Client: How does my starting minibinder sit on its target, an HPt domain-containing protein from an unclassified Brevundimonas?

Target: MTDPIATLRSLFVERCRDDVRDIRRLRERSDMDGLCAIVHRLAGAAGSFGFPDISRAALIVDQHIRYDHEIPEADMERLLALLVELSTATASPPVKGPSTGIG

Starting design: NPENLTRAERRELIYRKLLIYSGRARALIDRLRASGDDSPRGRRKLAILEILYAHFRLIIAEFENGRADAYLSTPFDPKSVFDFVMEVIA

Co-folded model of the target and the binder:
């Protein structure tokens, strides 16, 4: 009884732990190209898997890195908070409603 | 500014990317099947690629039937979805 898109969604959620770790490391090294690559992929893909808030948060960061060559700290922290929340809830289906606005 | 595309231009760009990356997923499926790799890892790659292809075909149908709006109101990018899957099956 596996919904095909649910399989891709689960794989995306599993990857988010790696993405949080990688973003933190790349920030410490000021590796703007590495940050852009991860954040751009999140912006373009997360919505297809049912995480439009992650997609929009990633877009904001992606645009600042790409055009302003700077890390927008508040926007980056929001993106990380969303990824951490999702990656720590991987044993349960993603739930946007109850955790939105409390974060 | 590269973000000044009209809505119609964005639709066309995303639609063309859907066709390109759907085609690349199809080519990978065909290559993997032709290789005869029936290992558990090979079967997993094939299953995931088939899901990706089906996902793109559903979205292509939405665009062709005039129901692209949900995708145009987000930063959806077929390349990003394809690249994610390539990372997963690497």

Consultant: Every structure and effect here is computed from a modelled interface, not measured. The binder's second helix lies against target Pro4, Ile5, Thr7, Leu8 and Leu11. A binder loop crosses target Gly44 and Ser48, and the fourth helix sets Phe84 among target Leu11, Phe12, Arg15, Arg41 and Phe49. This design is our initial baseline.

Client: What happens on changing binder threonine 74 to isoleucine?

Consultant: Thr74, in the loop, has no steady target contact. The change is predicted to be helpful and enters the baseline. Ile74 rests on target Gly47, whose lack of a side chain probably leaves room for a nonpolar group.

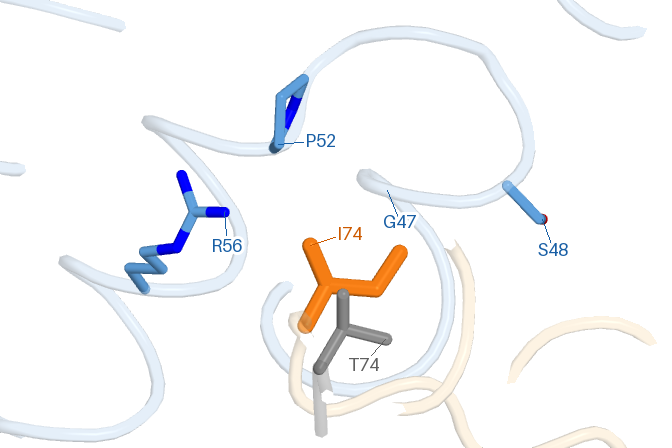
Threonine 74 to isoleucine, with the old side chain gray, the new one orange, and target Gly47, Ser48, Pro52 and Arg56 blue. The close-ups each come from a single predicted structure, whose polar contacts are dashed; the text goes by what most predictions agree on, which may be fewer bonds.

Client: And glutamate 87 to proline?

Consultant: Glu87, in the fourth helix, forms a salt bridge with target Arg15. Predicted affinity decreases, so glutamate stays. Proline only grazes Arg15, which gains a hydrogen bond to binder Phe84's backbone. Losing the charge and straining the helix probably outweigh that.

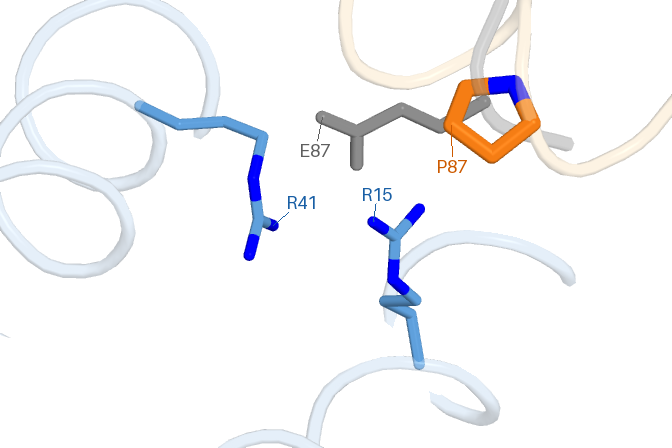
Glutamate 87 to proline, beside target Arg15 and Arg41.

Client: What about phenylalanine 76 to histidine?

Consultant: This loop residue leans on target Ser48. The change is predicted to be harmful and is dropped. Histidine hydrogen-bonds to Ser48, but binder His55 loses contact with target Leu8. A nonpolar ring may seat this region better.

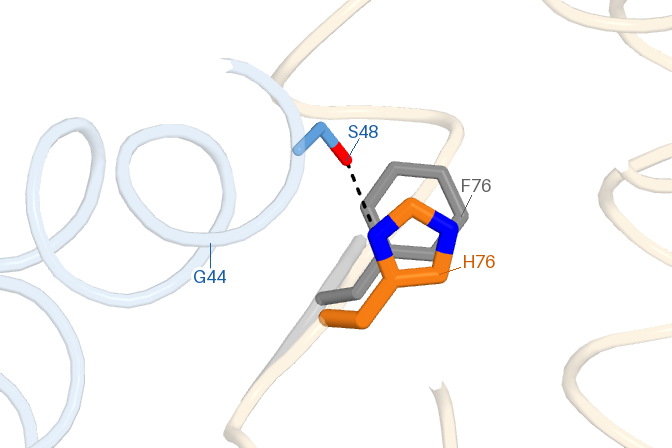
Phenylalanine 76 to histidine, with target Gly44 and Ser48.

Client: Isoleucine 51 to alanine?

Consultant: Ile51, in the second helix, touches target Pro4, Thr7 and Leu8. This is a predicted gain, carried forward. Alanine still reaches Thr7 and Leu8, and binder His55 now meets target Phe49, suggesting that less bulk lets the helix settle closer.

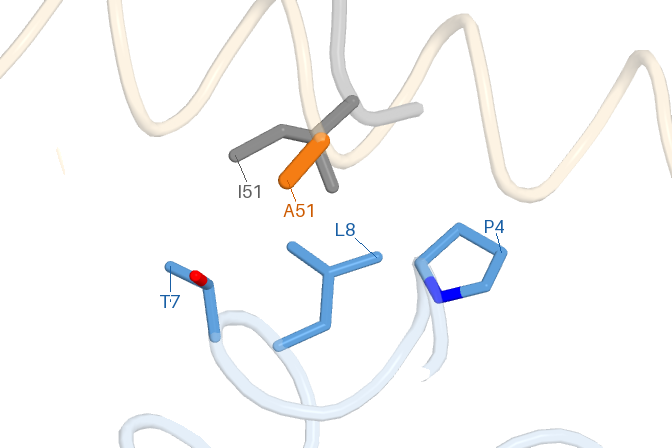
Isoleucine 51 to alanine, facing target Pro4, Thr7 and Leu8.

Client: How does arginine 44 to leucine fare?

Consultant: Arg44, in the same helix, just brushes target Leu11. The change is predicted to be harmless, without improving the baseline, so arginine stays. Leucine makes no lasting contact, suggesting a peripheral position.

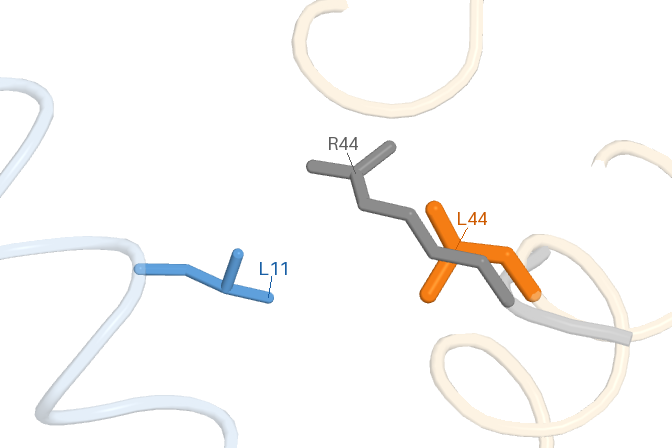
Arginine 44 to leucine, near target Leu11.

Client: Suppose one step combines histidine 55 to leucine, leucine 58 to serine, isoleucine 59 to arginine and isoleucine 74 to glycine.

Consultant: His55 touches target Ile5, Leu8 and Phe49 and hydrogen-bonds to Ser48. Leu58 and Ile59 graze target Pro4 and Ser48 respectively, while Ile74 meets target Gly47 and Ile102. The set is predicted to diminish binding and is discarded. Leu55 keeps only Ile5 and Leu8, Arg59 brushes Ile5, and Ser58 and Gly74 lack steady contacts. The binder loop also loses target Ser55, Leu59 and its backbone hydrogen bond to Gly44. Both helix and loop seem to loosen, though no single change can be blamed.

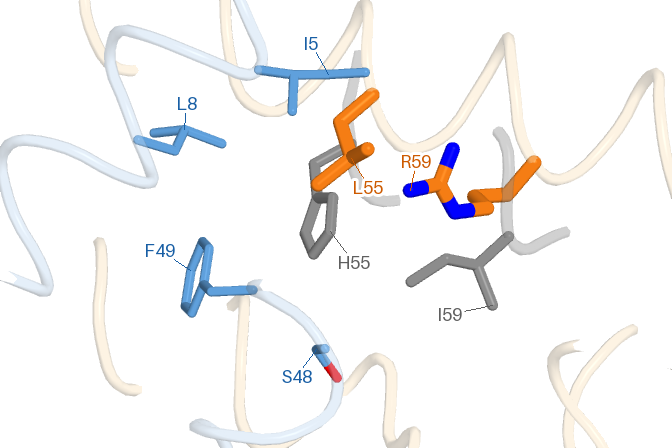
Histidine 55 to leucine and isoleucine 59 to arginine, with target Ile5, Leu8, Ser48 and Phe49.

Client: And phenylalanine 76 to tyrosine?

Consultant: Phe76 rests against target Ser48. The result is a predicted loss, so the baseline holds. Tyrosine keeps that contact, but binder His55 loses target Ser48 and Phe49, perhaps because the added hydroxyl shifts the local fit.

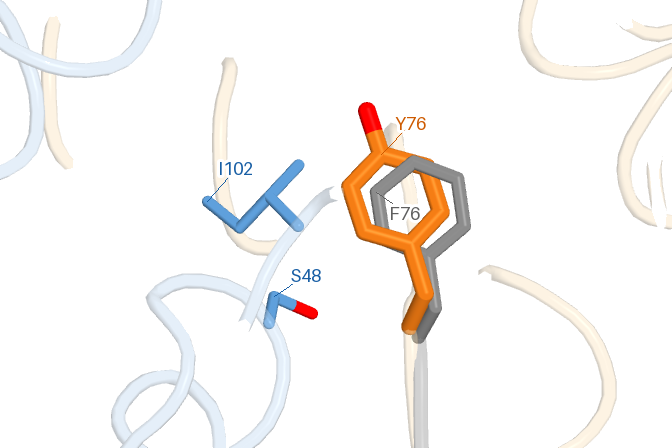
Phenylalanine 76 to tyrosine near target Ser48 and Ile102, with the old binder overlaid on the new pose.

Client: What of arginine 11 to histidine, alanine 54 to glycine, leucine 58 to arginine and aspartate 77 to glutamate?

Consultant: Arg11 has no steady partner, Ala54 touches target Pro4, Leu58 grazes it, and Asp77 bonds backbone to backbone with target Gly44. Predicted affinity increases, and all four join the baseline. Arg58 forms a salt bridge with target Asp3. Glu77 keeps the backbone bond, presses against Gly44 and hydrogen-bonds to target His40. Gly54 scarcely reaches Pro4, and His11 remains unengaged. The new polar pairings plausibly explain the gain, but neither is isolated.

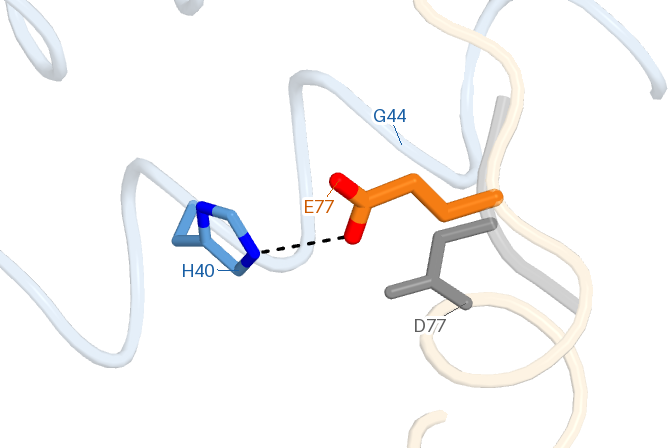
Aspartate 77 to glutamate, with target His40 and Gly44.

Client: Alanine 70 to asparagine, tyrosine 71 to isoleucine, phenylalanine 84 to alanine and glutamate 87 to methionine?

Consultant: In the third helix, Ala70 has no steady contact and Tyr71 skims target Ser48 and Ile102. Phe84 fills the patch around target Phe12 and Phe49, while Glu87 pairs with target Arg15 and Arg41. This step is predicted to be severely damaging and is dropped. No reliable pose emerges, so new contacts are unknown. Removing the ring and the charge together is a likely cause.

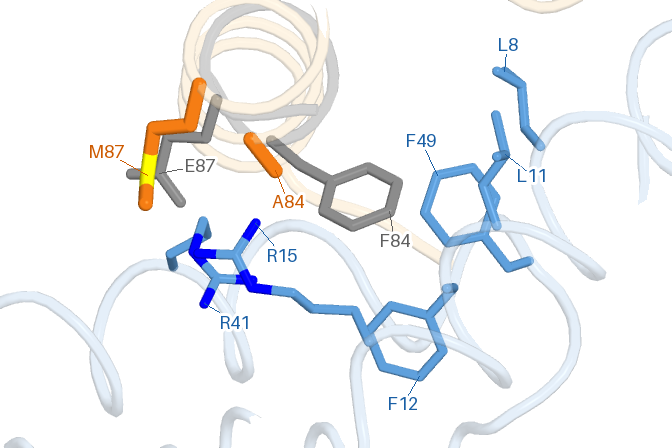
Phenylalanine 84 to alanine and glutamate 87 to methionine, overlaid on the earlier pose near target Phe12, Arg15, Arg41 and Phe49.

Client: How about isoleucine 48 to aspartate, isoleucine 59 to valine, alanine 70 to proline and glutamate 87 to asparagine?

Consultant: Ile48 touches target Leu11, Ile59 skims target Ser48, Ala70 has no partner, and Glu87 bridges both target arginines. The predicted loss is large, and the baseline stands. Asp48 puts a charge against nonpolar Leu11, Asn87 has only a hydrogen bond to Arg15, and Val59 and Pro70 lack steady contacts. Binder Leu52 gains target Leu8, but binder His55 loses target Ser48 and Phe49. Several penalties probably add up.

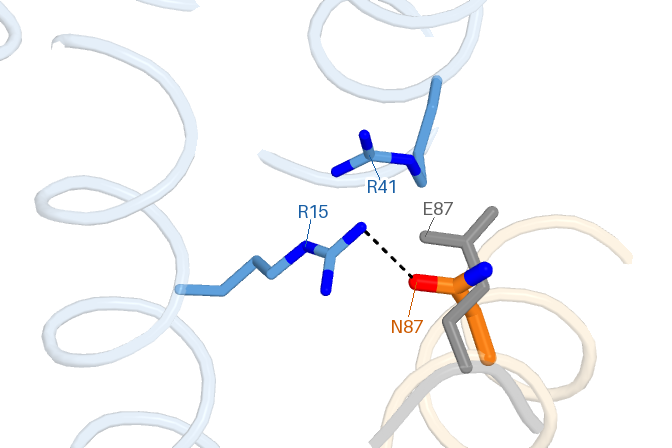
Glutamate 87 to asparagine, beside target Arg15 and Arg41.

Client: And isoleucine 48 to leucine, histidine 55 to arginine, glutamate 77 to isoleucine and glutamate 87 to aspartate?

Consultant: Ile48 meets target Leu11, His55 nestles by target Ser48, Glu77 engages target His40 and Gly44, and Glu87 holds the arginines. Predicted affinity decreases sharply, so none is kept. The binder cannot be placed confidently, leaving no contacts to explain why. Arginine may crowd the histidine's site.

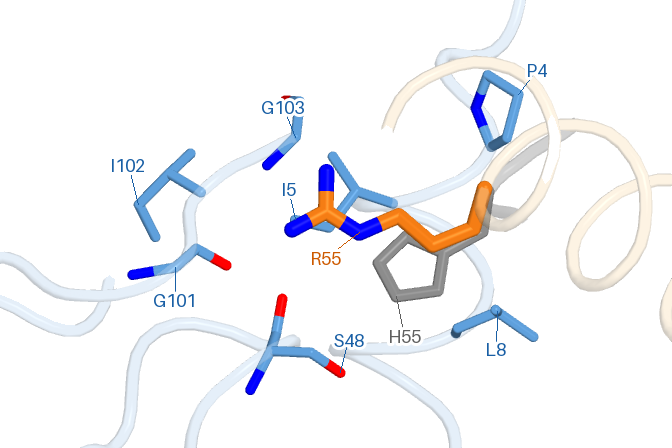
Histidine 55 to arginine, overlaid on the earlier pose near target Pro4, Ile5, Leu8, Ser48 and Ile102.

Client: Glycine 54 to isoleucine, glutamate 77 to aspartate, phenylalanine 84 to leucine and glutamate 87 to valine?

Consultant: Gly54 grazes target Pro4, Glu77 bonds to target His40 and Gly44, and Phe84 and Glu87 cover the patch around target Arg15. The combination is predicted to be harmful and is set aside. Ile54 rests on Pro4, but Asp77 loses His40, Leu84 loses target Leu11 and Arg41, and Val87 forms no salt bridge. Shorter reach and lost charge probably contribute.

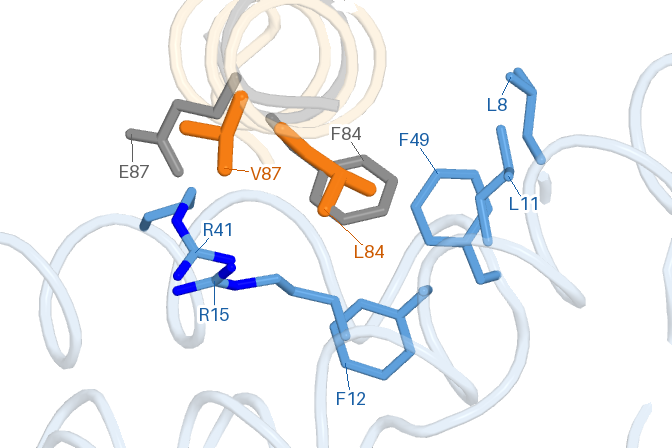
Phenylalanine 84 to leucine and glutamate 87 to valine, with target Leu11, Phe12, Arg15, Arg41 and Phe49.

Client: What does tyrosine 53 to histidine do?

Consultant: Tyr53, in the second helix, has no steady target partner. The change is predicted to be tolerated, though not adopted. Histidine finds no partner either, which may explain the similar result.

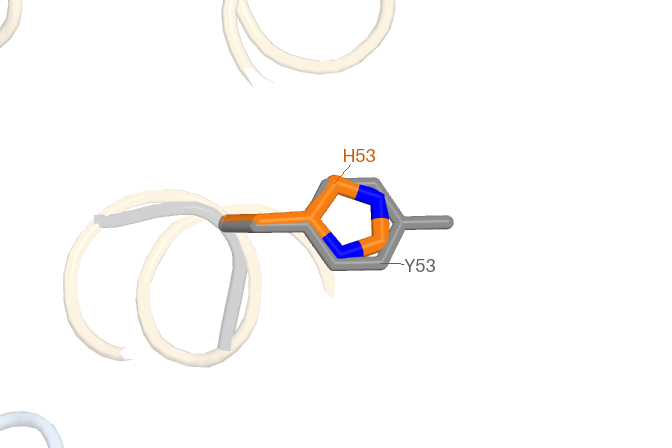
Tyrosine 53 to histidine, with no target residue close enough to draw.

Client: And phenylalanine 76 to tyrosine on the present baseline?

Consultant: Phe76 still lies on target Ser48. The change is again predicted to diminish binding and is rejected. Tyrosine keeps Ser48 while binder His55 again loses it and target Phe49, suggesting these binder positions are coupled.

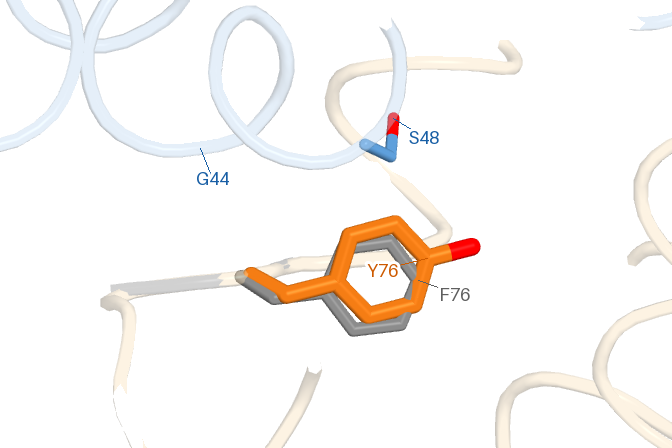
Phenylalanine 76 to tyrosine, with target Gly44 and Ser48.

Client: Serine 22 to alanine?

Consultant: Ser22, in the first helix, makes no lasting target contact. Predicted affinity is essentially unchanged, and serine stays. Alanine likewise appears to lie outside the interface.

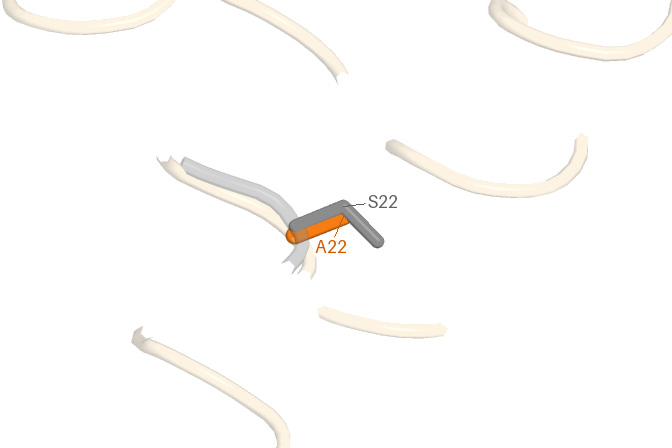
Serine 22 to alanine, with no target residue nearby.

Client: Asparagine 1 to proline?

Consultant: Asn1, at the binder's tip, has no steady partner. The change is predicted to be neutral, leaving the baseline in place. Proline also seems too remote to matter.

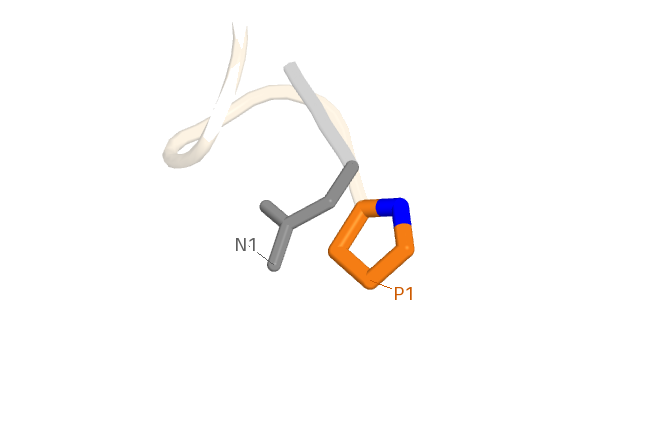
Asparagine 1 to proline, with no target residue in view.

Client: Which design comes out best?

Consultant: The one carrying His11, Ala51, Gly54, Arg58, Ile74 and Glu77. It shows a large predicted gain over the start, with a confidently modelled interface.

Final design: NPENLTRAERHELIYRKLLIYSGRARALIDRLRASGDDSPRGRRKLAILEALYGHFRRIIAEFENGRADAYLSIPFEPKSVFDFVMEVIA

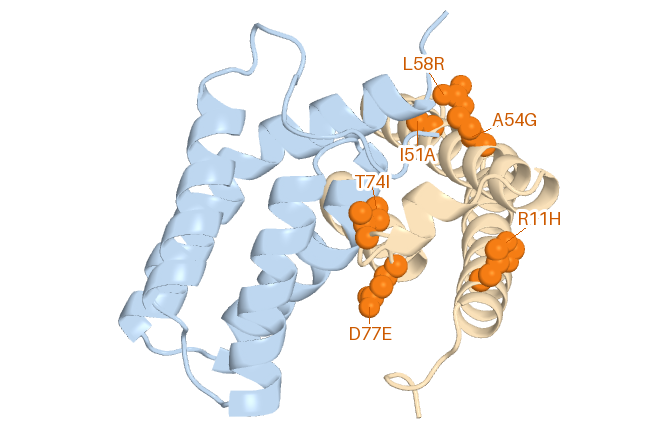
The final complex, with the target pale blue, the binder pale orange and changed side chains as orange spheres.

Client: So what does this target want from a binder?

Consultant: The predictions favor small Ala51 against the target's first helix, nonpolar Ile74 over target Gly47, Phe76 beside target Ser48, and acidic Glu87 facing target Arg15 and Arg41. Combined changes suggest, less certainly, nonpolar Ile48 on target Leu11, aromatic Phe84 by target Phe12 and Phe49, and His55, Arg58 and Glu77 as polar partners for target Ser48, Asp3 and His40 respectively. They argue against histidine or tyrosine at binder position 76, proline at 87, and combinations that strip away Phe84's ring, Glu87's charge or His55's contacts.